Engineer: Which surface of the target does the binder cover?

Analyst: It covers an exposed strand edge on a single-stranded DNA-binding protein from Bacillaceae, along with a helix on one side and a largely hydrophobic sheet face on the other. Every structure and binding outcome here is predicted, and none is measured.

Engineer: The target sequence is MLEQNGFNKTFQRNLICGYLAKDPDLKFLPDGKAVCNFGLVVNRGNGKGADYIPSVAWESKARAIADNCVKGSLIMIEGNIRSSKFKDSEDRDQFQLQFEVAGGNGLLIFMNNKKDISNSNESEGDSN

The starting minibinder, 69 residues long, is SREAYERAERAKRQARRDFDRAVRRARGSVKVVRLGPDDYIVITDNEDVNEAFFRLSLARIAVEFEAAQ

Co-folded model of the target and the binder:
């Protein structure tokens, strides 16, 4: 059992599964950190329509998404919803939400349009 | 409560064992990169691995919920 000083009374835990809306956009920051911006499309079950979830992943998860996914790939991500405020071209306050894949959380890529596993050489023998 | 946390931790350990077993049984149809104790990248079309990973993700979230109480 772990005791922690100063419990946070608020929290979020988010798990979504959806299709990539377009090919992943992999970029590198000046310090070499990988970032992948992508969008997930999540259908509304028996209702009409779908939700578009702007998302971002970092480092190994960014590379995994970019290397193994294309438009239409199915993935499951865990992370945090982050908000930001900005001004539009008319100097009006705007509000934006983005799903940030969190460090230490799992990433599952479904291989329904399977890329050759030999390309990545990420070993299935990597066990604990 | 402490008891709920301990139950969640035991469930997570079992879910992890189930996941490891599913991965071993799937062999070459699964690619797993472990970035840390609870941090995986899983690439597969194997349904047993998919289910085991999903259950492990839920178990981890339950532990985090209990830790926040």
């Amino acid at each position: 059992m772990l005791e922690q000083n100063g419990f946070n009374k608020t929290f979020q835990r988010n798990l979504i599964c959806g299709y990539l809306a377009k090919d992943p956009d992999l970029k590198f920051l000046p310090d070499g950190k990988a970032v992948c911006n992508f969008g997930l499309v999540v259908n509304r079950g028996n209702g009409k329509g779908a939700d578009y979830i702007p998302s971002v992943a970092w480092e190994s998860k960014a590379r995994a998404i970019a290397d193994n996914c294309v438009k239409g790939s199915l993935i499951m991500i865990e992370g945090n919803i982050r908000s930001s405020k900005f001004k539009d071209s008319e100097d009006r306050d705007q509000f934006q939400l983005q799903f940030e894949v969190a460090g230490g959380n799992g990433l599952l890529i479904f291989m329904n349009n399977k890329k050759d596993i030999s390309n990545s050489n990420e070993s299935e023998g990597d066990s604990n | 409560s402490r008891e709920a946390y301990e139950r969640a931790e035991r469930a997570k350990r079992q879910a992890r064992r189930d996941f490891d077993r599913a991965v071993r049984r799937a062999r070459g149809s699964v690619k797993v990169v472990r970035l840390g104790p609870d941090d995986y990248i899983v690439i597969t079309d194997n349904e047993d691995v998919n289910e085991a990973f999903f259950r492990l993700s839920l178990a981890r979230i339950a532990v985090e919920f209990e830790a926040a109480q």

How do they meet?

Analyst: Binder strand 2 pairs with target L107, I109 and M111 through backbone hydrogen bonds. Binder helix 2 lies across the sheet, from target F110 past M76 and L15 to R13 and F11. Each round is compared with the parent sequence, the best design so far.

Engineer: The first round combines R16M, L35R and A68T. Only L35 has steady contacts, against target S60 and K61. Is predicted binding increased, decreased or unchanged?

Analyst: Decreased, and no reliable pose emerges. Arginine beside target K61 may be repelled, but the three substitutions cannot be separated.

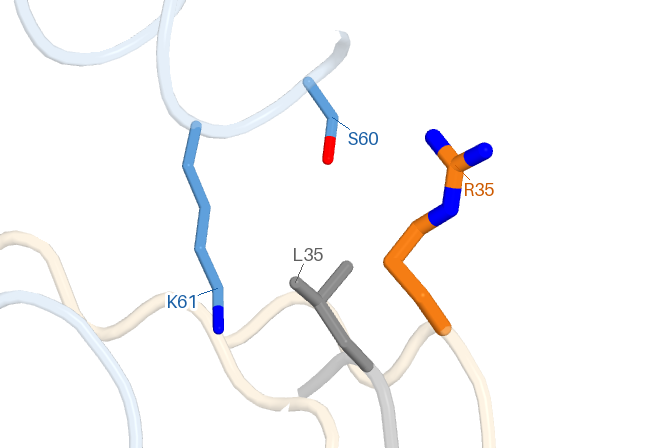
L35R beside target S60 and K61, with the old side chain gray, the new one orange and target residues blue. Only one of the repeated predictions is pictured each time, with dashes for its possible hydrogen bonds; only those that persist from model to model count as bonds in the text.

Engineer: Binder T44 pairs its backbone with target I109 and M111. Before I order T44R, is it expected to hurt binding?

Analyst: No, it looks essentially neutral, so the parent sequence stays. The pose shifts and R44 has no steady contact. New hydrogen bonds from binder Y40 to target G106 and binder S57 to target E78 may compensate.

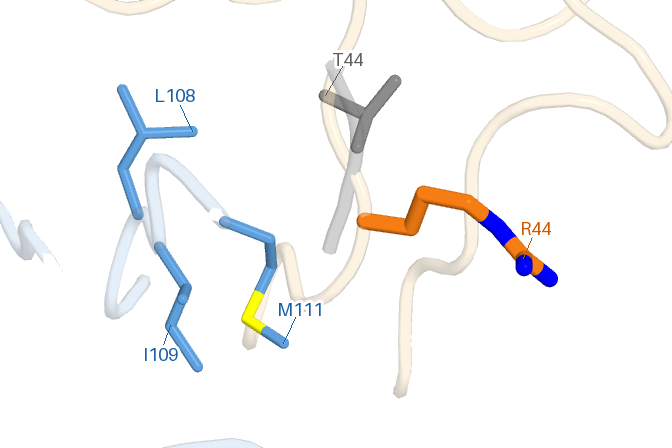
T44R with target L108, I109 and M111.

Engineer: N50, in binder helix 2, rests on target F110. Is N50S an upgrade?

Analyst: Yes, a predicted upgrade, and it carries forward. Serine touches both F110 and L108 of the target, so the smaller side chain probably fits more closely against the sheet.

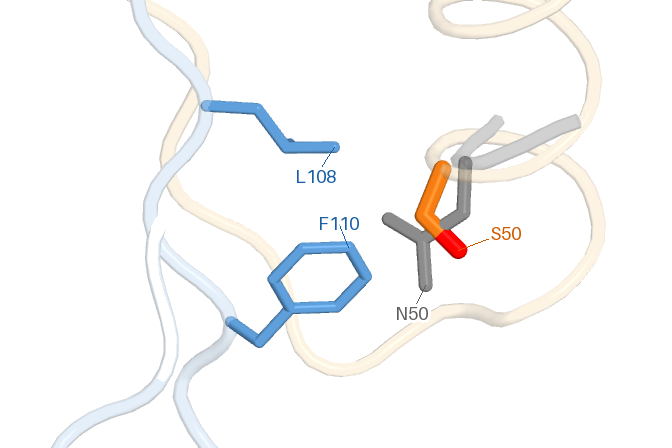
N50S with target L108 and F110.

Engineer: Binder loop residue D38 only grazes target G104, N105 and G106. Is the D38L version a better binder in the prediction?

Analyst: No, they're on par, and D38 stays. Leucine grazes the same residues, suggesting that this side chain contributes little.

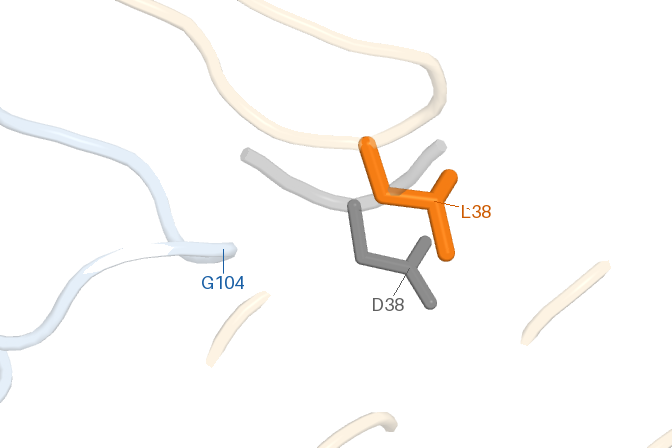
D38L beside target G104.

Engineer: Binder I43 lies against target N68, I109 and M111, while binder R60 and E64 form salt bridges with target E78 and R13, respectively. State whether I43V, R60Y and E64Q together are favourable or unfavourable.

Analyst: Unfavourable for predicted binding. V43 loses target I109, and Y60 and Q64 merely brush target R13. Lost packing and lost salt bridges could both matter.

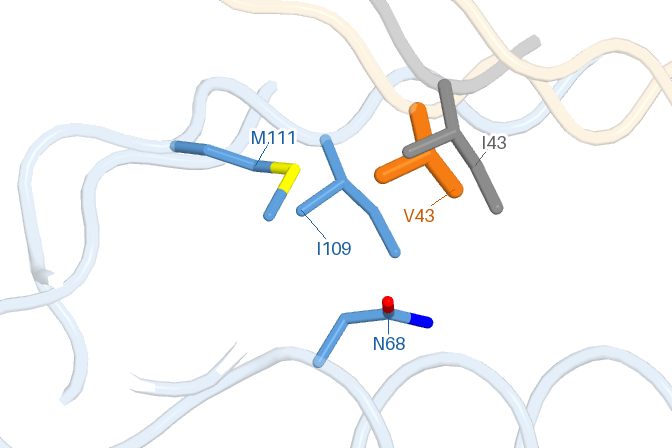
I43V with target N68, I109 and M111.

Engineer: Next come Y40V, F53W and Q69N. Y40 pairs with target L107, F53 covers target M76 and G106 through L108, and Q69 has no steady partner. How do you classify the effect?

Analyst: Predicted binding is about unchanged, so none is kept. W53 adds target L15 and V40 pairs with target G104 instead, while binder D39 loses its hydrogen bond to G104. Gains and losses may cancel.

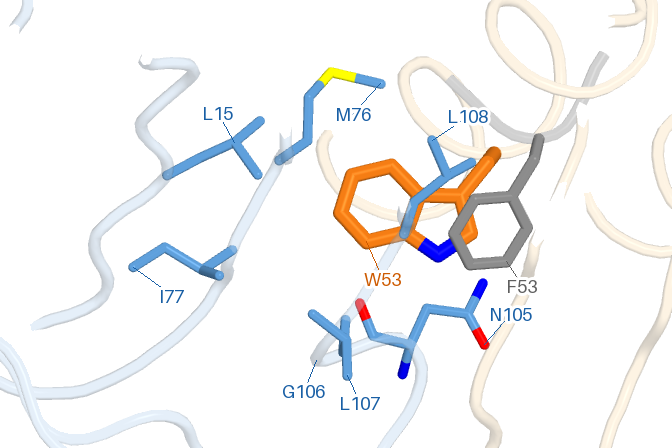
F53W with target L15, M76 and N105 through L108.

Engineer: Before I order D38M, T44V and E64G together, do they hurt? The old residues graze target G104, pair with the target strand and bridge to target R13, respectively.

Analyst: Yes, predicted binding suffers badly, with no dependable pose. Valine removes threonine's hydroxyl and glycine can destabilize a helix, so either might contribute.

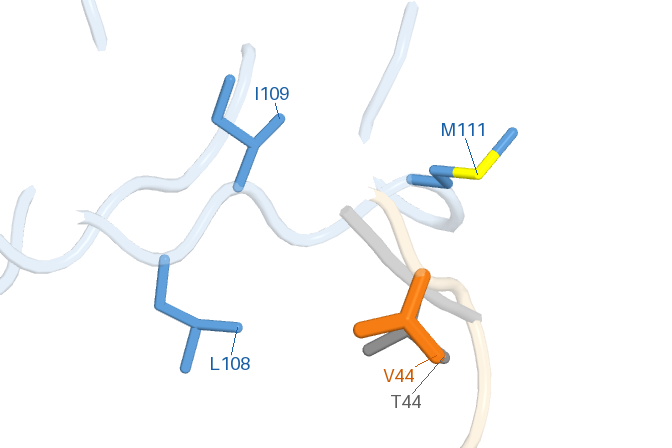
T44V laid onto the parent pose, with target L108, I109 and M111.

Engineer: Is T44L alone an upgrade, at that same position pairing with target I109 and M111?

Analyst: No, a large predicted downgrade, and the binder cannot be placed confidently. Bulk alone is an unlikely cause, since arginine is tolerated in the starting design. This strand end may dislike a purely hydrophobic side chain.

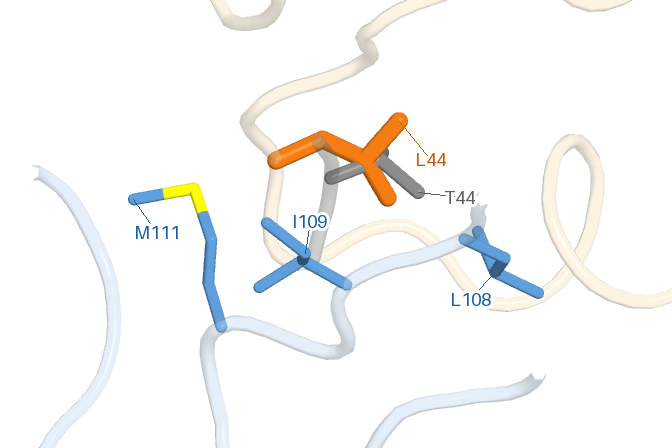
T44L laid onto the parent pose, with target L108, I109 and M111.

Engineer: Binder E64 packs and forms a salt bridge with target R13, but also sits near target E78. Is the E64I version better than the parent sequence?

Analyst: Yes, it's the better predicted binder and becomes the parent sequence. Isoleucine keeps the packing on R13 without a negative charge near E78. That plausibly outweighs both the lost bridge and binder R60 now lying near the like-charged R13.

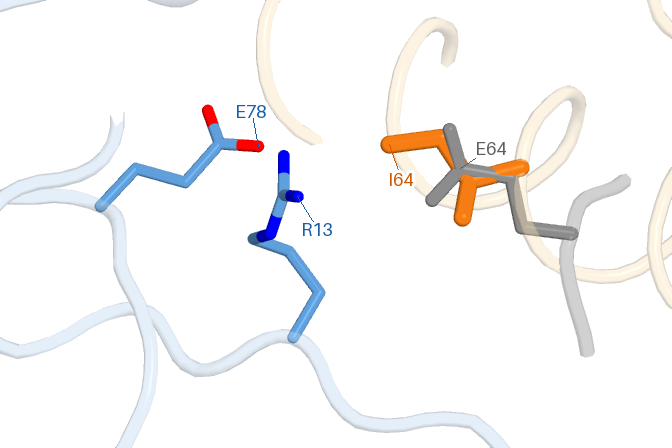
E64I with target R13 and E78.

Engineer: Binder D39 forms a salt bridge with target K61 and a hydrogen bond to target G104. Binder Y40 pairs with target L107, and binder R34 has no steady contact. Is R34S with D39N and Y40F favourable or unfavourable?

Analyst: Strongly unfavourable, as modelled. F40 keeps the pairing and S34 stays unengaged. N39 trades the salt bridge for a hydrogen bond and loses the bond to G104, making the missing charge a suspect, though not an isolated one.

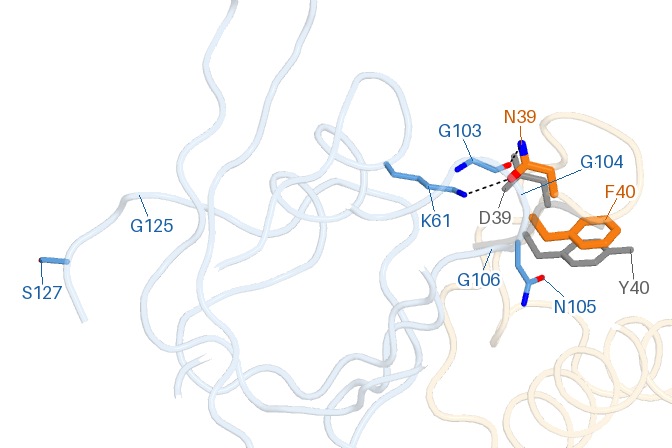
D39N and Y40F with target K61 and G103 through G106.

Engineer: Classify P37T, D38Q and D39T together. P37 has no steady contact, D38 skims the target around G104, and D39 holds target K61 and G104.

Analyst: Predicted binding is sharply decreased. Without a trustworthy pose, contacts cannot explain it, though losing the aspartate or the loop's rigid proline might.

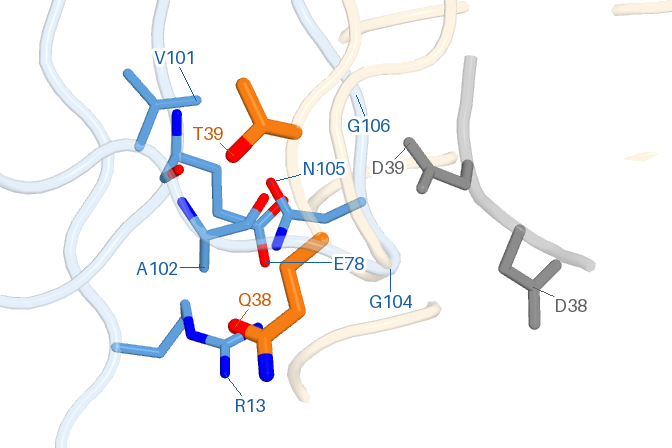
D39T and D38Q laid onto the parent pose, with target R13, E78 and G104 through G106.

Engineer: R34E, D38I and D39Y replace the unengaged R34 and those same two aspartates near target G104. Before they go on the order sheet, do they hurt?

Analyst: Yes, binding is expected to suffer greatly, again without a reliable pose. Since position 38 tolerates leucine, suspicion falls more on D39Y or the charge reversal at 34.

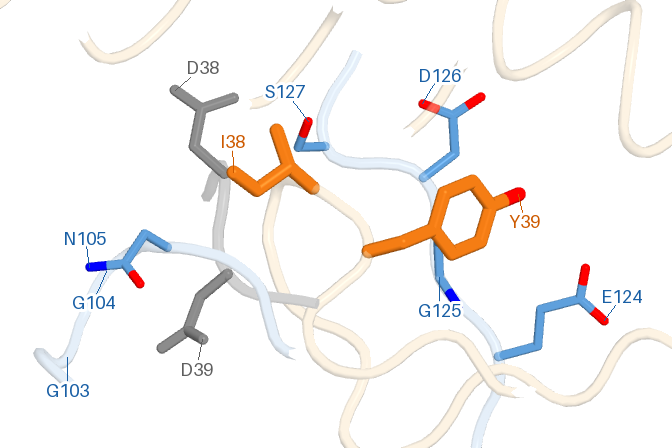
D39Y and D38I laid onto the parent pose, with target G103 through N105 and E124 through S127.

Engineer: Is D39N with Y40H and I43R an upgrade? The old residues engage target K61 and G104, target L107, and target N68, I109 and M111, respectively.

Analyst: No, a predicted downgrade. H40 keeps the pairing, and R43 keeps its packing while adding a hydrogen bond to N68. N39 again lacks the salt bridge, which may cost more than that bond returns.

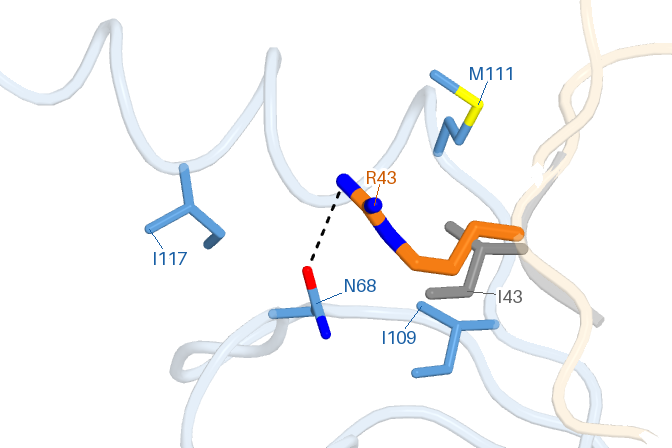
I43R with target N68, I109, M111 and I117.

Engineer: Binder I41 packs against target S60, K61, A64 and L107, and binder F54 against target L15 and M76. Binder E9, in helix 1, has no steady contact. Is the E9R, I41N, F54V version better?

Analyst: Yes, it's predicted to bind better, and all three carry forward. R9 stays unengaged and V54 keeps only M76. N41 hydrogen-bonds to K61, the binder's Y40 backbone gains bonds to target K61 and N105, and binder D39 reaches target G103. This polar network may repay the lost packing, but no single substitution can take the credit.

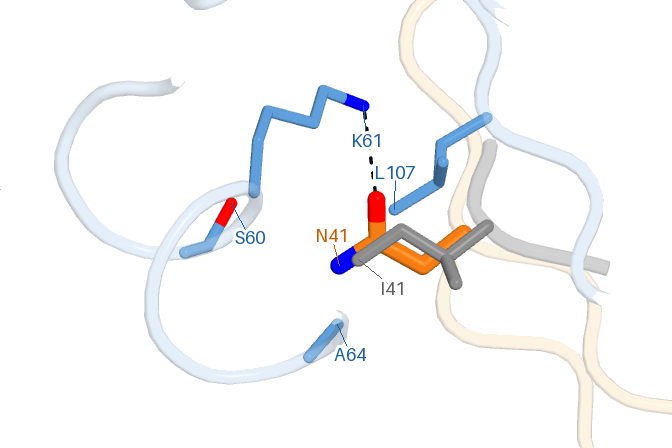
I41N with target S60, K61, A64 and L107.

Engineer: In binder helix 2, L58 now rests on target L15, and F65 and A68 on target F11. State whether L58Q, F65M and A68G together are favourable or unfavourable.

Analyst: Strongly unfavourable in the prediction. The pose shifts, Q58 hardly reaches L15 and G68 loses contact, although M65 touches target F11 and R13. Thinner hydrophobic packing and a less stable helix are plausible causes.

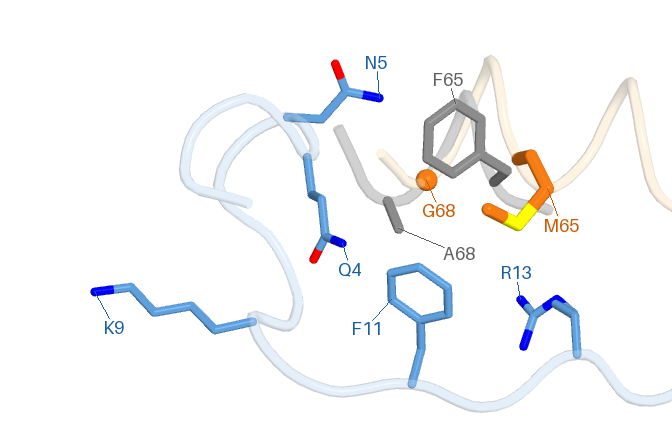
A68G and F65M with target K9, F11 and R13.

Engineer: Classify A68D alone, replacing the alanine against target F11.

Analyst: Predicted binding is decreased. D68 still touches F11, so the likely cost is holding a charge, which prefers water, against an aromatic ring.

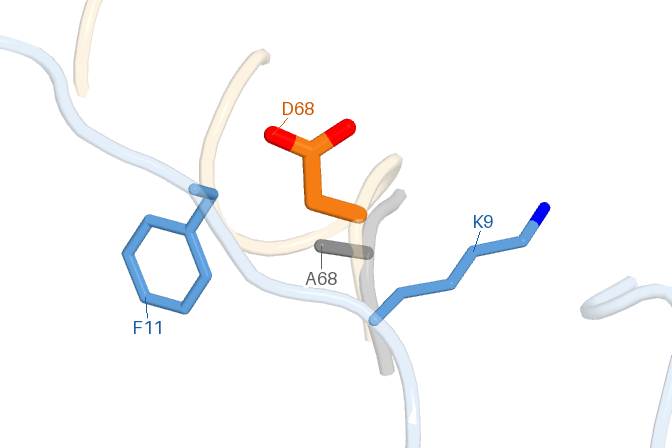
A68D with target K9 and F11.

Engineer: Binder Y40 bonds through its backbone to target K61, N105 and L107, binder N41 bonds to K61, and binder T44 pairs with target I109 and M111. Before I order Y40F, N41Q and T44S, do they hurt?

Analyst: Yes, modelled binding suffers greatly. S44 keeps its pairing, but F40 bonds only to target G104, and Q41 moves its hydrogen bond to the target's S60 backbone. Binder S50 also loses target L108. Disruption of the network around K61 may be responsible.

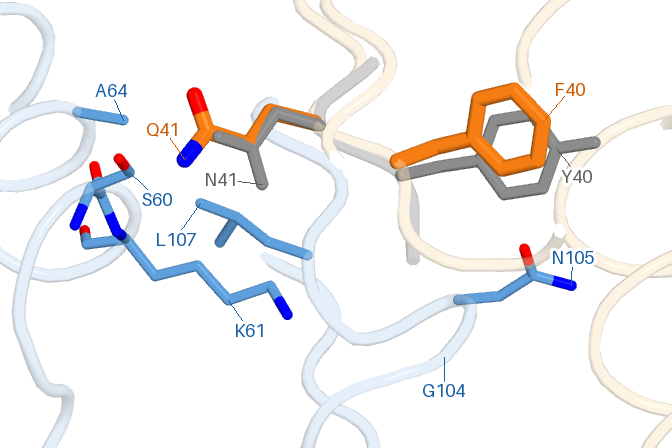
N41Q and Y40F with target S60, K61, G104, N105 and L107.

Engineer: Which design is best overall?

Analyst: The one carrying E9R, I41N, N50S, F54V and E64I. It is predicted to bind far better than the start, with a confidently modelled interface. Its sequence is SREAYERARRAKRQARRDFDRAVRRARGSVKVVRLGPDDYNVITDNEDVSEAFVRLSLARIAVIFEAAQ

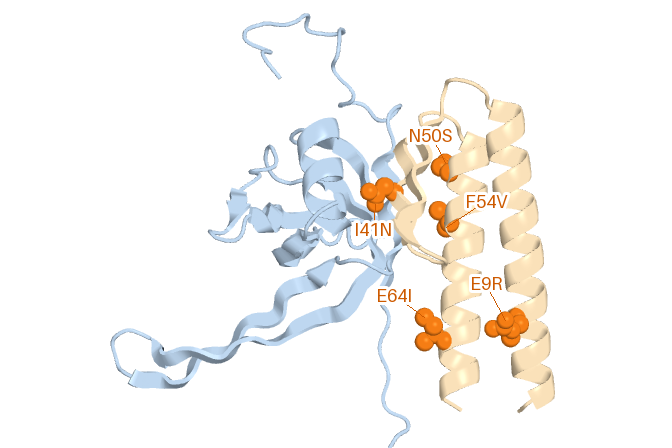
The final complex, with the target pale blue, the binder pale orange and side chains that differ from the start as orange spheres.

Engineer: What does this target want from a binder?

Analyst: The predictions favour a strand whose positions 40, 42 and 44 pair with the target backbone from N105 to M111, with binder I43 packed alongside. Around target K61 they favour aspartate at binder 39 and asparagine at 41, though the evidence for both comes from combined substitutions.

Along binder helix 2, they favour a small serine at 50 against target L108 and F110, followed by hydrophobic side chains: F53 and V54 on target M76, L58 and I61 on target L15, I64 on target R13, and F65 and A68 on target F11.

They disfavour leucine at binder 44, aspartate at 68 and, relative to isoleucine, glutamate at 64. Every combination replacing binder D39 also fares worse, as does each one putting glycine into helix 2.